Mutating an antibody Fv against a putative pre-16S rRNA nuclease

The target is a putative pre-16S rRNA nuclease from Planctomycetota: MRFLAVDFGEKRTGLAVCDEKETMAFPLTVLEGQGGLANRIAKIAKEEQAQGFVMGLPLNMDGTEGDRAARVRHFTEKLSQVTDLPVFFHDERLSSFEAENKLAGHLTRKKKKKHLDAVAAAGILESFLQKRREMPED

The starting Fv, with its heavy chain (HC) and light chain (LC) each numbered sequentially: VH: QITLKESGPTLVKPTQTLTLTCTVSGFSLKYRDINWIRQPPGKALEWLGVIKLRGKKRYNAAFMSRLTITKDNSKNQVVLTMNNMDPVDTATYYCARLYNLSTSWAFDYWGQGTLVTVSS VL: DIQMTQSPSSLSASVGDRVTITCKASQDISKYLAWYQQKPGKAPKLLIYDASFRKTGVPDRFSGSGYGTDFTFTISSLQPEDIATYFCQQGSRLPLTFGQGTKLEIK

Predicted structure:
Amino acid sequence: MRFLAVDFGEKRTGLAVCDEKETMAFPLTVLEGQGGLANRIAKIAKEEQAQGFVMGLPLNMDGTEGDRAARVRHFTEKLSQVTDLPVFFHDERLSSFEAENKLAGHLTRKKKKKHLDAVAAAGILESFLQKRREMPED
Amino acid sequence: QITLKESGPTLVKPTQTLTLTCTVSGFSLKYRDINWIRQPPGKALEWLGVIKLRGKKRYNAAFMSRLTITKDNSKNQVVLTMNNMDPVDTATYYCARLYNLSTSWAFDYWGQGTLVTVSS
Amino acid sequence: DIQMTQSPSSLSASVGDRVTITCKASQDISKYLAWYQQKPGKAPKLLIYDASFRKTGVPDRFSGSGYGTDFTFTISSLQPEDIATYFCQQGSRLPLTFGQGTKLEIK
Repeated sequence: MRFLAVDFGEKRTGLAVCDEKETMAFPLTVLEGQGGLANRIAKIAKEEQAQGFVMGLPLNMDGTEGDRAARVRHFTEKLSQVTDLPVFFHDERLSSFEAENKLAGHLTRKKKKKHLDAVAAAGILESFLQKRREMPED
Repeated sequence: QITLKESGPTLVKPTQTLTLTCTVSGFSLKYRDINWIRQPPGKALEWLGVIKLRGKKRYNAAFMSRLTITKDNSKNQVVLTMNNMDPVDTATYYCARLYNLSTSWAFDYWGQGTLVTVSS
Repeated sequence: DIQMTQSPSSLSASVGDRVTITCKASQDISKYLAWYQQKPGKAPKLLIYDASFRKTGVPDRFSGSGYGTDFTFTISSLQPEDIATYFCQQGSRLPLTFGQGTKLEIK
């Protein structure tokens, strides 16, 4: 299944895709702002021939959901109003750490922060794909 | 508008095979899991099984030997087949859609249900 | 299998009352609990998912809480249209299992 991963942020939203065989995740792009964001993501999903969304769910350190998770759920509700693709939530905590570590040696400038948002989305997607390989559900 | 509707016989004799069809509208079966759930009169709901969006099936072990779930995405139909019906299988049978925004198994849309009576 | 024990089995209350229904799982199910409303002759309607999240369109008077094994469903101010049976459902492990339900009546 080809997934489009979404790392939702109020200022910037990172996107990543995987291949149909679920072997690797790739950074795709970063969307700035929230204007028409659900429609913009749905359009990209159609262009990329995505078959489902992976939504990063930012949990607190104790595994509970706070304000950021609530905003992600609210946005995902808007997204589901403009597309029928299935949605899969994934715990964002572990994947974001790994993506940032890969770029640690080069992470010093704001313009590289934009690039990092797409890499962070790819980290979420790679973590999700790893979980699917370990526990194949469908 | 999202709908699910169960259809099939309302009376079945013991030992016969039950076949129920769930017809869906307003969404695609290639994007959603469909579950079968039944409610015996005066008792709790019982989960029977699921056919997942890519066609994989999971059954409740209590019914696994008699239960088959299939689907045809182009016809918007999910079919339940249950062999060797017994009077204890008398229940209202529902098909239900897995809720897209839950992080667990929950069902946002259900059919109206169909009462199946198993008696001589 | 995970047993879902719901209490009370029936409840009678007046309009405007606070109503509380509890559900206990035989094993830890984290937050993976749903609450449904079912009126006679009708399909179940999802009210609460993931223990505490209201489905879109569900009135604010309905709420849920809990984690692990002990869960609570609350109607803050009972309305006449809330006459129904309410049940919990665990969504953590297959087979999915349901509470027996609570019949709610208005005095």

All structures here are computed, so every effect on binding is a prediction and not a measurement.

Round 1. Predicted binding verdict for LC F53Y: improved. In CDR-L2, LC Phe53 rests against the target's Glu65 and Arg73. Tyrosine keeps both contacts and adds a hydrogen bond to Glu65, so its hydroxyl is the likely source of the gain. This variant becomes the incumbent.

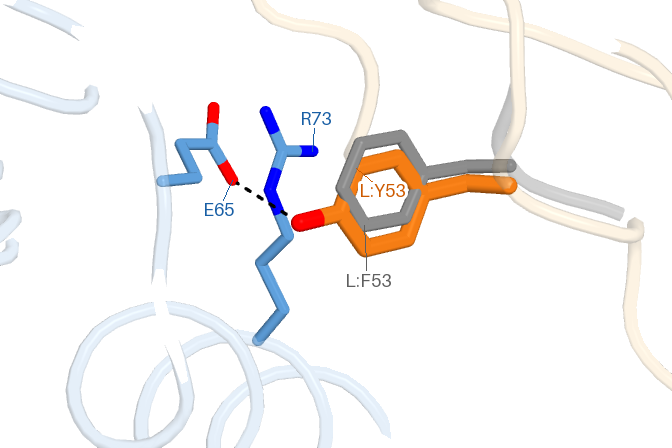
LC F53Y beside target Glu65 and Arg73, with the old side chain gray, the new one orange and target residues blue. The close-ups each come from a single predicted structure, whose polar contacts are dashed; a bond that most other predictions lack is treated as absent in the text.

Round 2. HC G55H with LC K31N — predicted call: far worse. HC Gly55 in CDR-H2 only grazes target Asp138. LC Lys31 in CDR-L1 forms a salt bridge with target Glu65 but sits near the like charge of Arg73. The variant has no reliable modeled placement, so its contacts cannot say which mutation is responsible. Both are dropped.

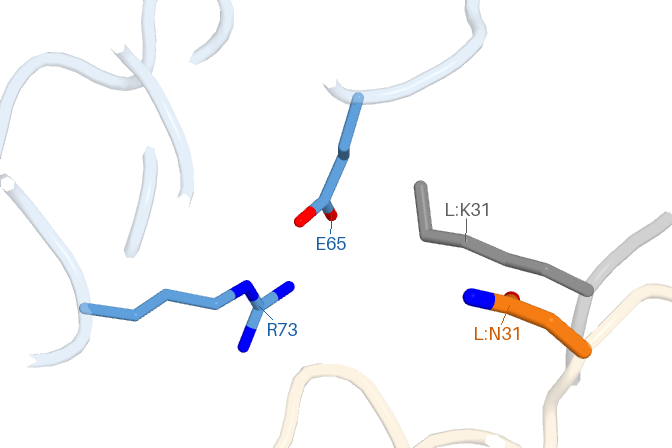
LC K31N beside target Glu65 and Arg73.

Round 3. Modeling suggests that HC L101T with LC Y53W greatly loosens binding relative to the incumbent. HC Leu101 in CDR-H3 lies against target Thr76, Glu77, Ser80 and Val87, and its backbone hydrogen-bonds to Arg73. Threonine is shorter and more polar and may cover this largely helical patch poorly, while tryptophan lacks the hydroxyl that LC Tyr53 offers target Glu65. No dependable complex emerges to test either idea, and the incumbent stays.

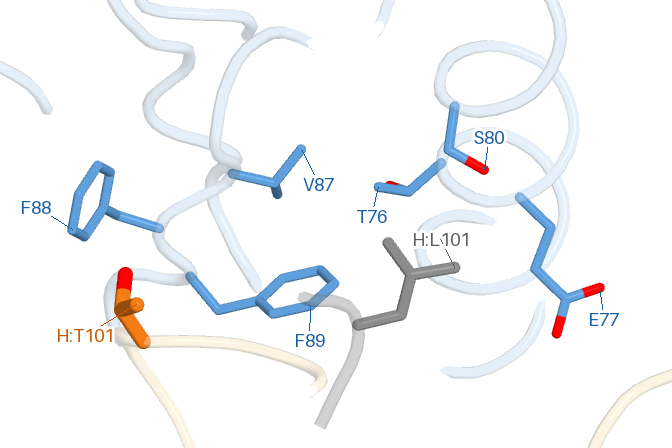
HC L101T, laid onto the earlier design's pose, with target Thr76, Glu77, Ser80, Val87, Phe88 and Phe89.

Round 4. Once HC T103W and LC T56N are in the sequence, affinity is expected to be much lower. HC Thr103 in CDR-H3 touches Phe89 on a target strand, and LC Thr56 in CDR-L2 hydrogen-bonds to target Glu77. The indole may be too bulky, or asparagine may miss the hydrogen bond, but the variant's position is too uncertain to tell. Neither is kept.

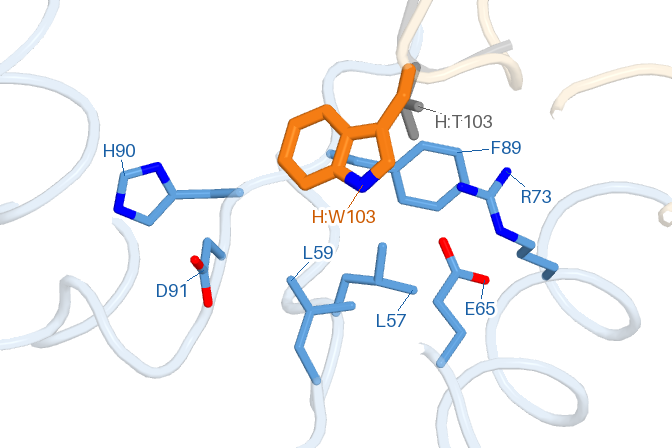
HC T103W among target Leu57, Leu59, Glu65, Arg73, Phe89, His90 and Asp91.

Round 5. The short version for HC G55P with HC N100L: much worse predicted binding. HC Asn100 sits against target Pro86 and Val87 and hydrogen-bonds to the Val87 backbone, which a leucine side chain cannot do. Proline in place of HC Gly55 could also distort CDR-H2. The model finds no convincing pose, and the pair is discarded.

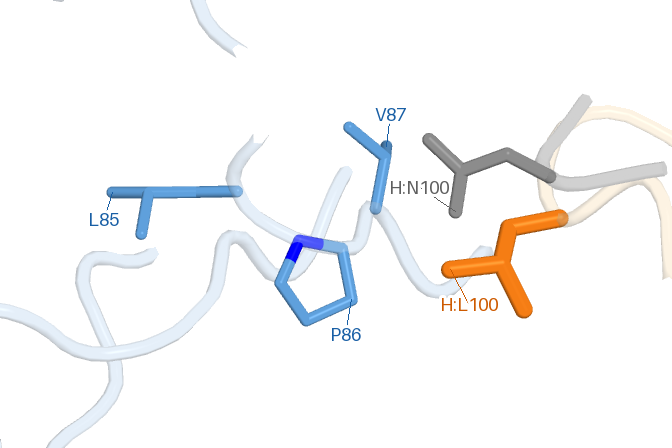
HC N100L beside target Leu85, Pro86 and Val87.

Round 6. Predicted binding verdict for HC Y31V with LC D50Y: worsened. HC Tyr31 in CDR-H1 covers the target loop at Asp84, Leu85 and Pro86, whereas valine touches Met1, Gln51 and Pro86. Tyrosine at LC 50 contacts target Arg73 but gives up the aspartate's salt bridge to it. The pose shifts: HC Arg97 gains a salt bridge to target Asp84 and HC Tyr99 a hydrogen bond to Ser80, while HC Leu101 loses Arg73 and Glu77, and HC Arg54 leaves Met1 and nears the like-charged Arg132. The gains apparently fail to cover the losses, and the incumbent stands.

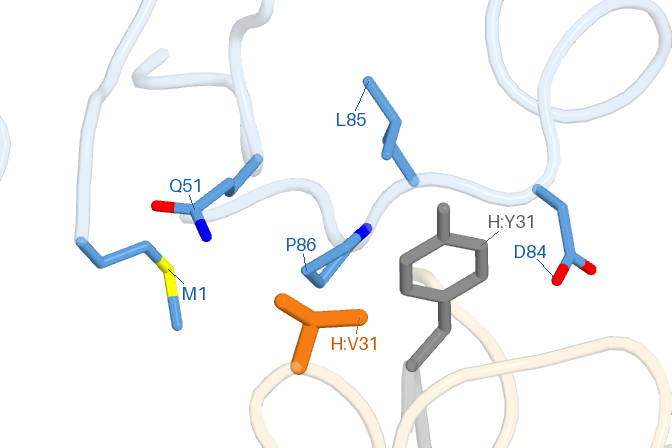
HC Y31V with target Met1, Gln51, Asp84, Leu85 and Pro86.

Round 7. HC L53W with HC R54N — computed call: far worse. In CDR-H2, HC Leu53 lightly brushes target Met1, Pro86, Phe88 and Asp138, while HC Arg54 leans on Met1 and bonds through its backbone to Asp138. Enlarging one side chain and shortening its neighbor may spoil the loop's fit, though there is no trustworthy pose to confirm this. Both are dropped.

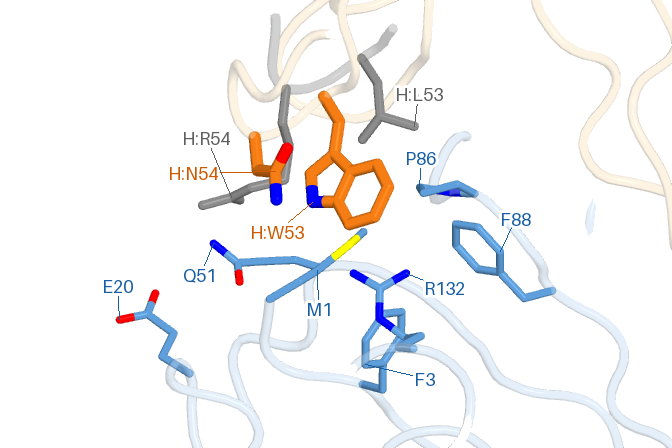
HC L53W and HC R54N with target Met1, Phe3, Glu20, Gln51, Pro86, Phe88 and Arg132.

Round 8. Modeling suggests that HC R32H sharply loosens binding compared with the incumbent. HC Arg32 in CDR-H1 holds target Asp84 by a salt bridge and a hydrogen bond to its backbone. Histidine is shorter and mostly neutral, so it probably cannot do the same. This mutation alone leaves the Fv without a credible placement, and arginine stays.

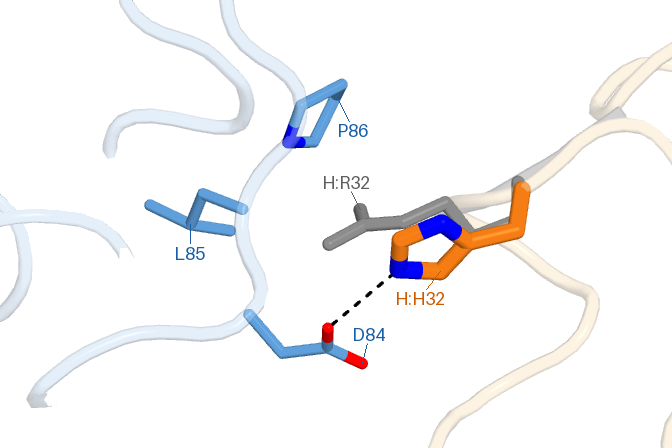
HC R32H beside target Asp84, Leu85 and Pro86.

Round 9. With HC R54H and HC L101V in the sequence, predicted affinity is much lower. Both shorten a contacting side chain, the first at target Met1 and the second at Thr76, Glu77, Ser80 and Val87. Valine is nonpolar but, like threonine in round 3, short and branched near the backbone, so leucine's reach may matter. The new contacts are unresolved and neither mutation is isolated. The incumbent holds.

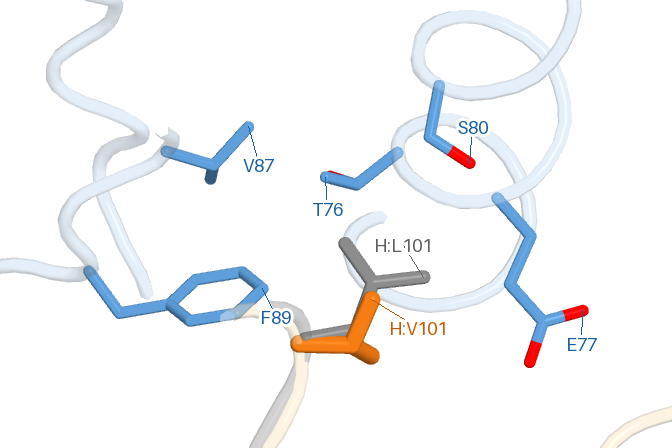
HC L101V, laid onto the earlier design's pose, with target Thr76, Glu77, Ser80, Val87 and Phe89.

Round 10. The short version for HC Y31F with HC R54K: binding is predicted to be far weaker. The first removes a hydroxyl from the ring lying on target Asp84, Leu85 and Pro86. The second keeps the charge but removes the guanidinium of the residue against target Met1. No reliable pose results, and the old contacts do not explain so large a loss from such conservative changes. Neither is carried forward.

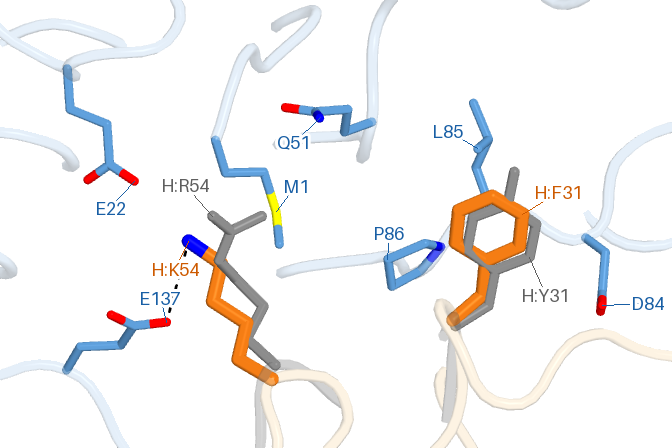
HC Y31F and HC R54K with target Met1, Glu22, Gln51, Asp84, Leu85, Pro86 and Glu137.

Round 11. Computed binding verdict for HC K52H with HC N100S: greatly worsened. HC Lys52 in CDR-H2 lies against Glu137 and Asp138, the target's acidic tail, where a positive charge should be welcome. Histidine largely loses that charge, and serine may be too short to reach the target Val87 backbone as HC Asn100 does. The variant cannot be placed with confidence and is set aside.

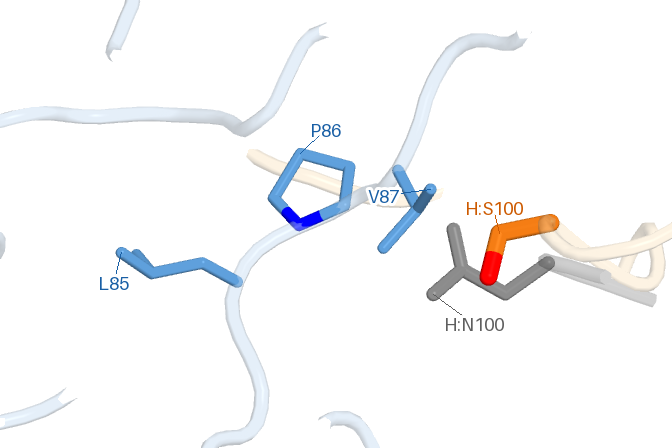
HC N100S beside target Leu85, Pro86 and Val87.

Round 12. LC K31N with LC Y53W — predicted call: better. LC Asn31 replaces the salt bridge to target Glu65 with a hydrogen bond and removes a positive charge near Arg73. LC Trp53 leaves Glu65 and spreads across the target helix at Ala70, Arg73 and His74. LC Asp50 gains packing against target Arg73, as does framework LC Tyr67 against Thr64, while HC Leu101 loses its backbone bond to Arg73. Less repulsion and broader packing plausibly explain the gain, though the credit cannot be divided. The losses in rounds 2 and 3 may therefore have come from the HC mutations or from those particular pairings. The pair enters the incumbent.

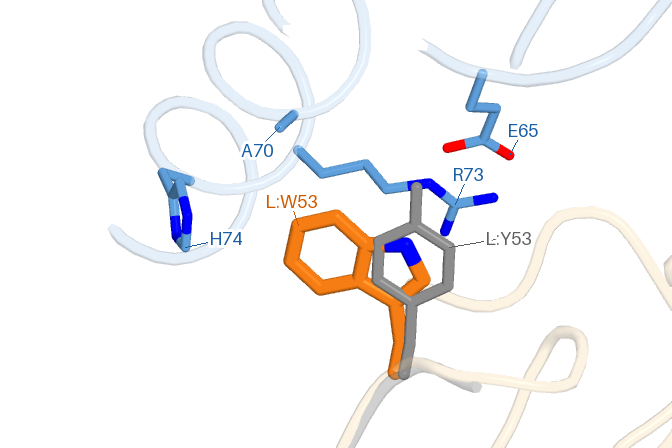
LC Y53W with target Glu65, Ala70, Arg73 and His74.

Round 13. The modeled complex suggests that HC W105R leaves binding about the same as the incumbent's. HC Trp105 in CDR-H3 has no stable target contact, whereas arginine forms a salt bridge with target Asp138. HC Lys52 and HC Arg58 gain hydrogen bonds to the tail's backbone, and LC Asp50 comes near the like charge of target Glu65. These effects may cancel, or extra bonds to a chain end may be worth little. The incumbent is unchanged.

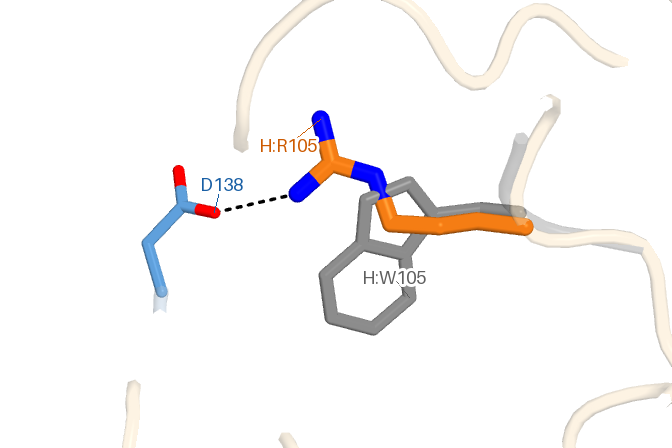
HC W105R beside target Asp138.

Round 14. Once HC T103I and HC W105R are in the sequence, affinity is predicted to be higher. HC Ile103 touches target Phe89 as threonine did, and HC Arg105 this time has no lasting contact. The backbones of HC Gly55 and HC Lys56 gain hydrogen bonds to target Asp138, HC Leu101 gains contact with Val87, and HC Lys52 loses packing and a hydrogen bond at Glu137. Since HC W105R alone was neutral, the gain points to isoleucine, perhaps helped by the arginine. A similarly branched but fully nonpolar side chain should suit a phenyl ring. Both mutations join the incumbent.

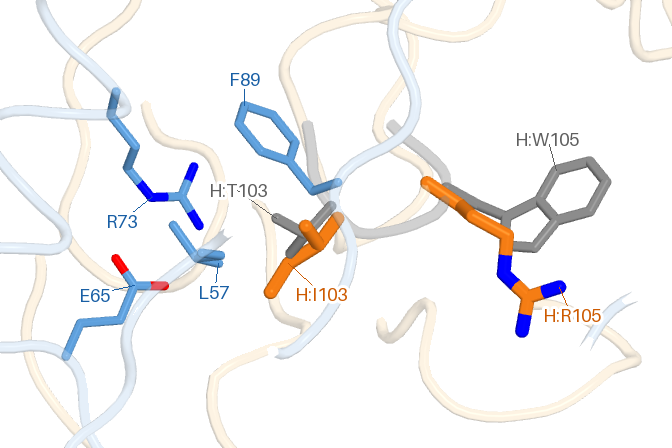
HC T103I and HC W105R with target Leu57, Glu65, Arg73 and Phe89.

Round 15. The short version for HC R32W: much worse predicted binding. In this incumbent, HC Arg32 hydrogen-bonds to the backbone of target Asp84. Tryptophan, like histidine before it, yields no dependable pose, which suggests that a ring cannot replace a long, flexible, positive donor here. Arginine is retained.

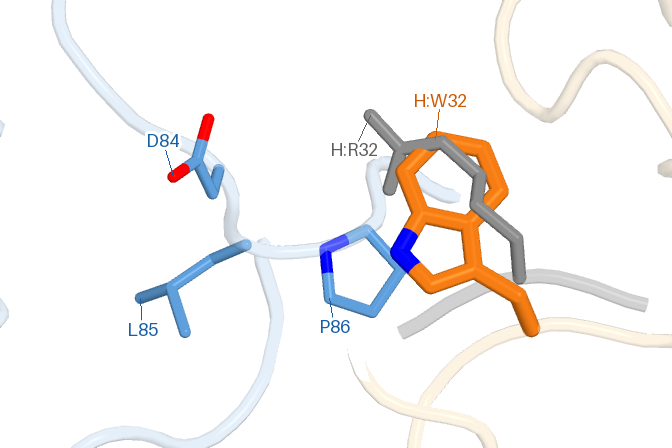
HC R32W beside target Asp84, Leu85 and Pro86.

Round 16. Predicted binding verdict for HC L53I with HC I103W: greatly worsened. HC Ile53 keeps leucine's contacts with target Met1 and Pro86. HC Trp103 extends beyond target Phe89 to Leu57, His90 and Asp91, while LC Thr56 loses its hydrogen bond to Glu77. The indole touches more of the target yet may strain the fit, consistent with round 4, although it is never tested alone. Both are dropped.

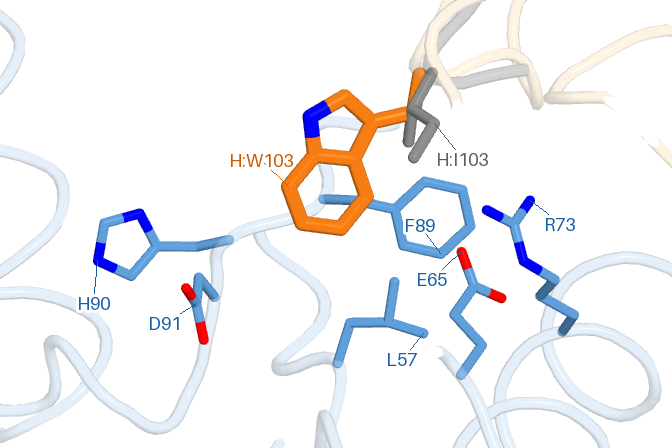
HC I103W among target Leu57, Glu65, Arg73, Phe89, His90 and Asp91.

The best design is the round 14 incumbent, predicted to bind far better than the start and modeled with a confident interface. It carries HC T103I, HC W105R, LC K31N and LC F53W: VH: QITLKESGPTLVKPTQTLTLTCTVSGFSLKYRDINWIRQPPGKALEWLGVIKLRGKKRYNAAFMSRLTITKDNSKNQVVLTMNNMDPVDTATYYCARLYNLSISRAFDYWGQGTLVTVSS VL: DIQMTQSPSSLSASVGDRVTITCKASQDISNYLAWYQQKPGKAPKLLIYDASWRKTGVPDRFSGSGYGTDFTFTISSLQPEDIATYFCQQGSRLPLTFGQGTKLEIK

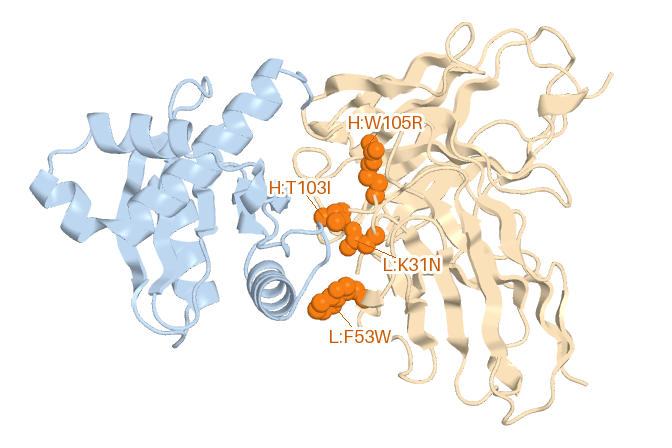
The final complex, with the target pale blue, the binder pale orange and side chains that differ from the start as orange spheres.

Along the target's Asp84 to Phe89 stretch, the predictions favor HC Arg32 bonding to Asp84, the requirement best supported by single mutations. Beside it they favor the ring of HC Tyr31 on the loop, the amide of HC Asn100 at the Val87 backbone, and a medium-sized nonpolar HC Ile103 on Phe89. On the target helix, they favor a broad aromatic at LC 53, an acidic LC Asp50 opposite Arg73, and HC Leu101 and the small polar LC Thr56 at Glu77, with a neutral hydrogen bond partner at LC 31 for nearby Glu65. The acidic tail is met by a basic CDR-H2, through salt bridges from HC Lys52 and HC Arg58 and backbone bonds from HC 54 to 56.

The predictions disfavor histidine or tryptophan at HC 32. Less certainly, because the evidence comes from paired mutations, they disfavor tryptophan at HC 103, shorter side chains at HC 101, and replacing HC Tyr31, HC Asn100, LC Asp50, LC Thr56 or HC 52 to 55. An added salt bridge or a wider contact does not by itself improve predicted binding.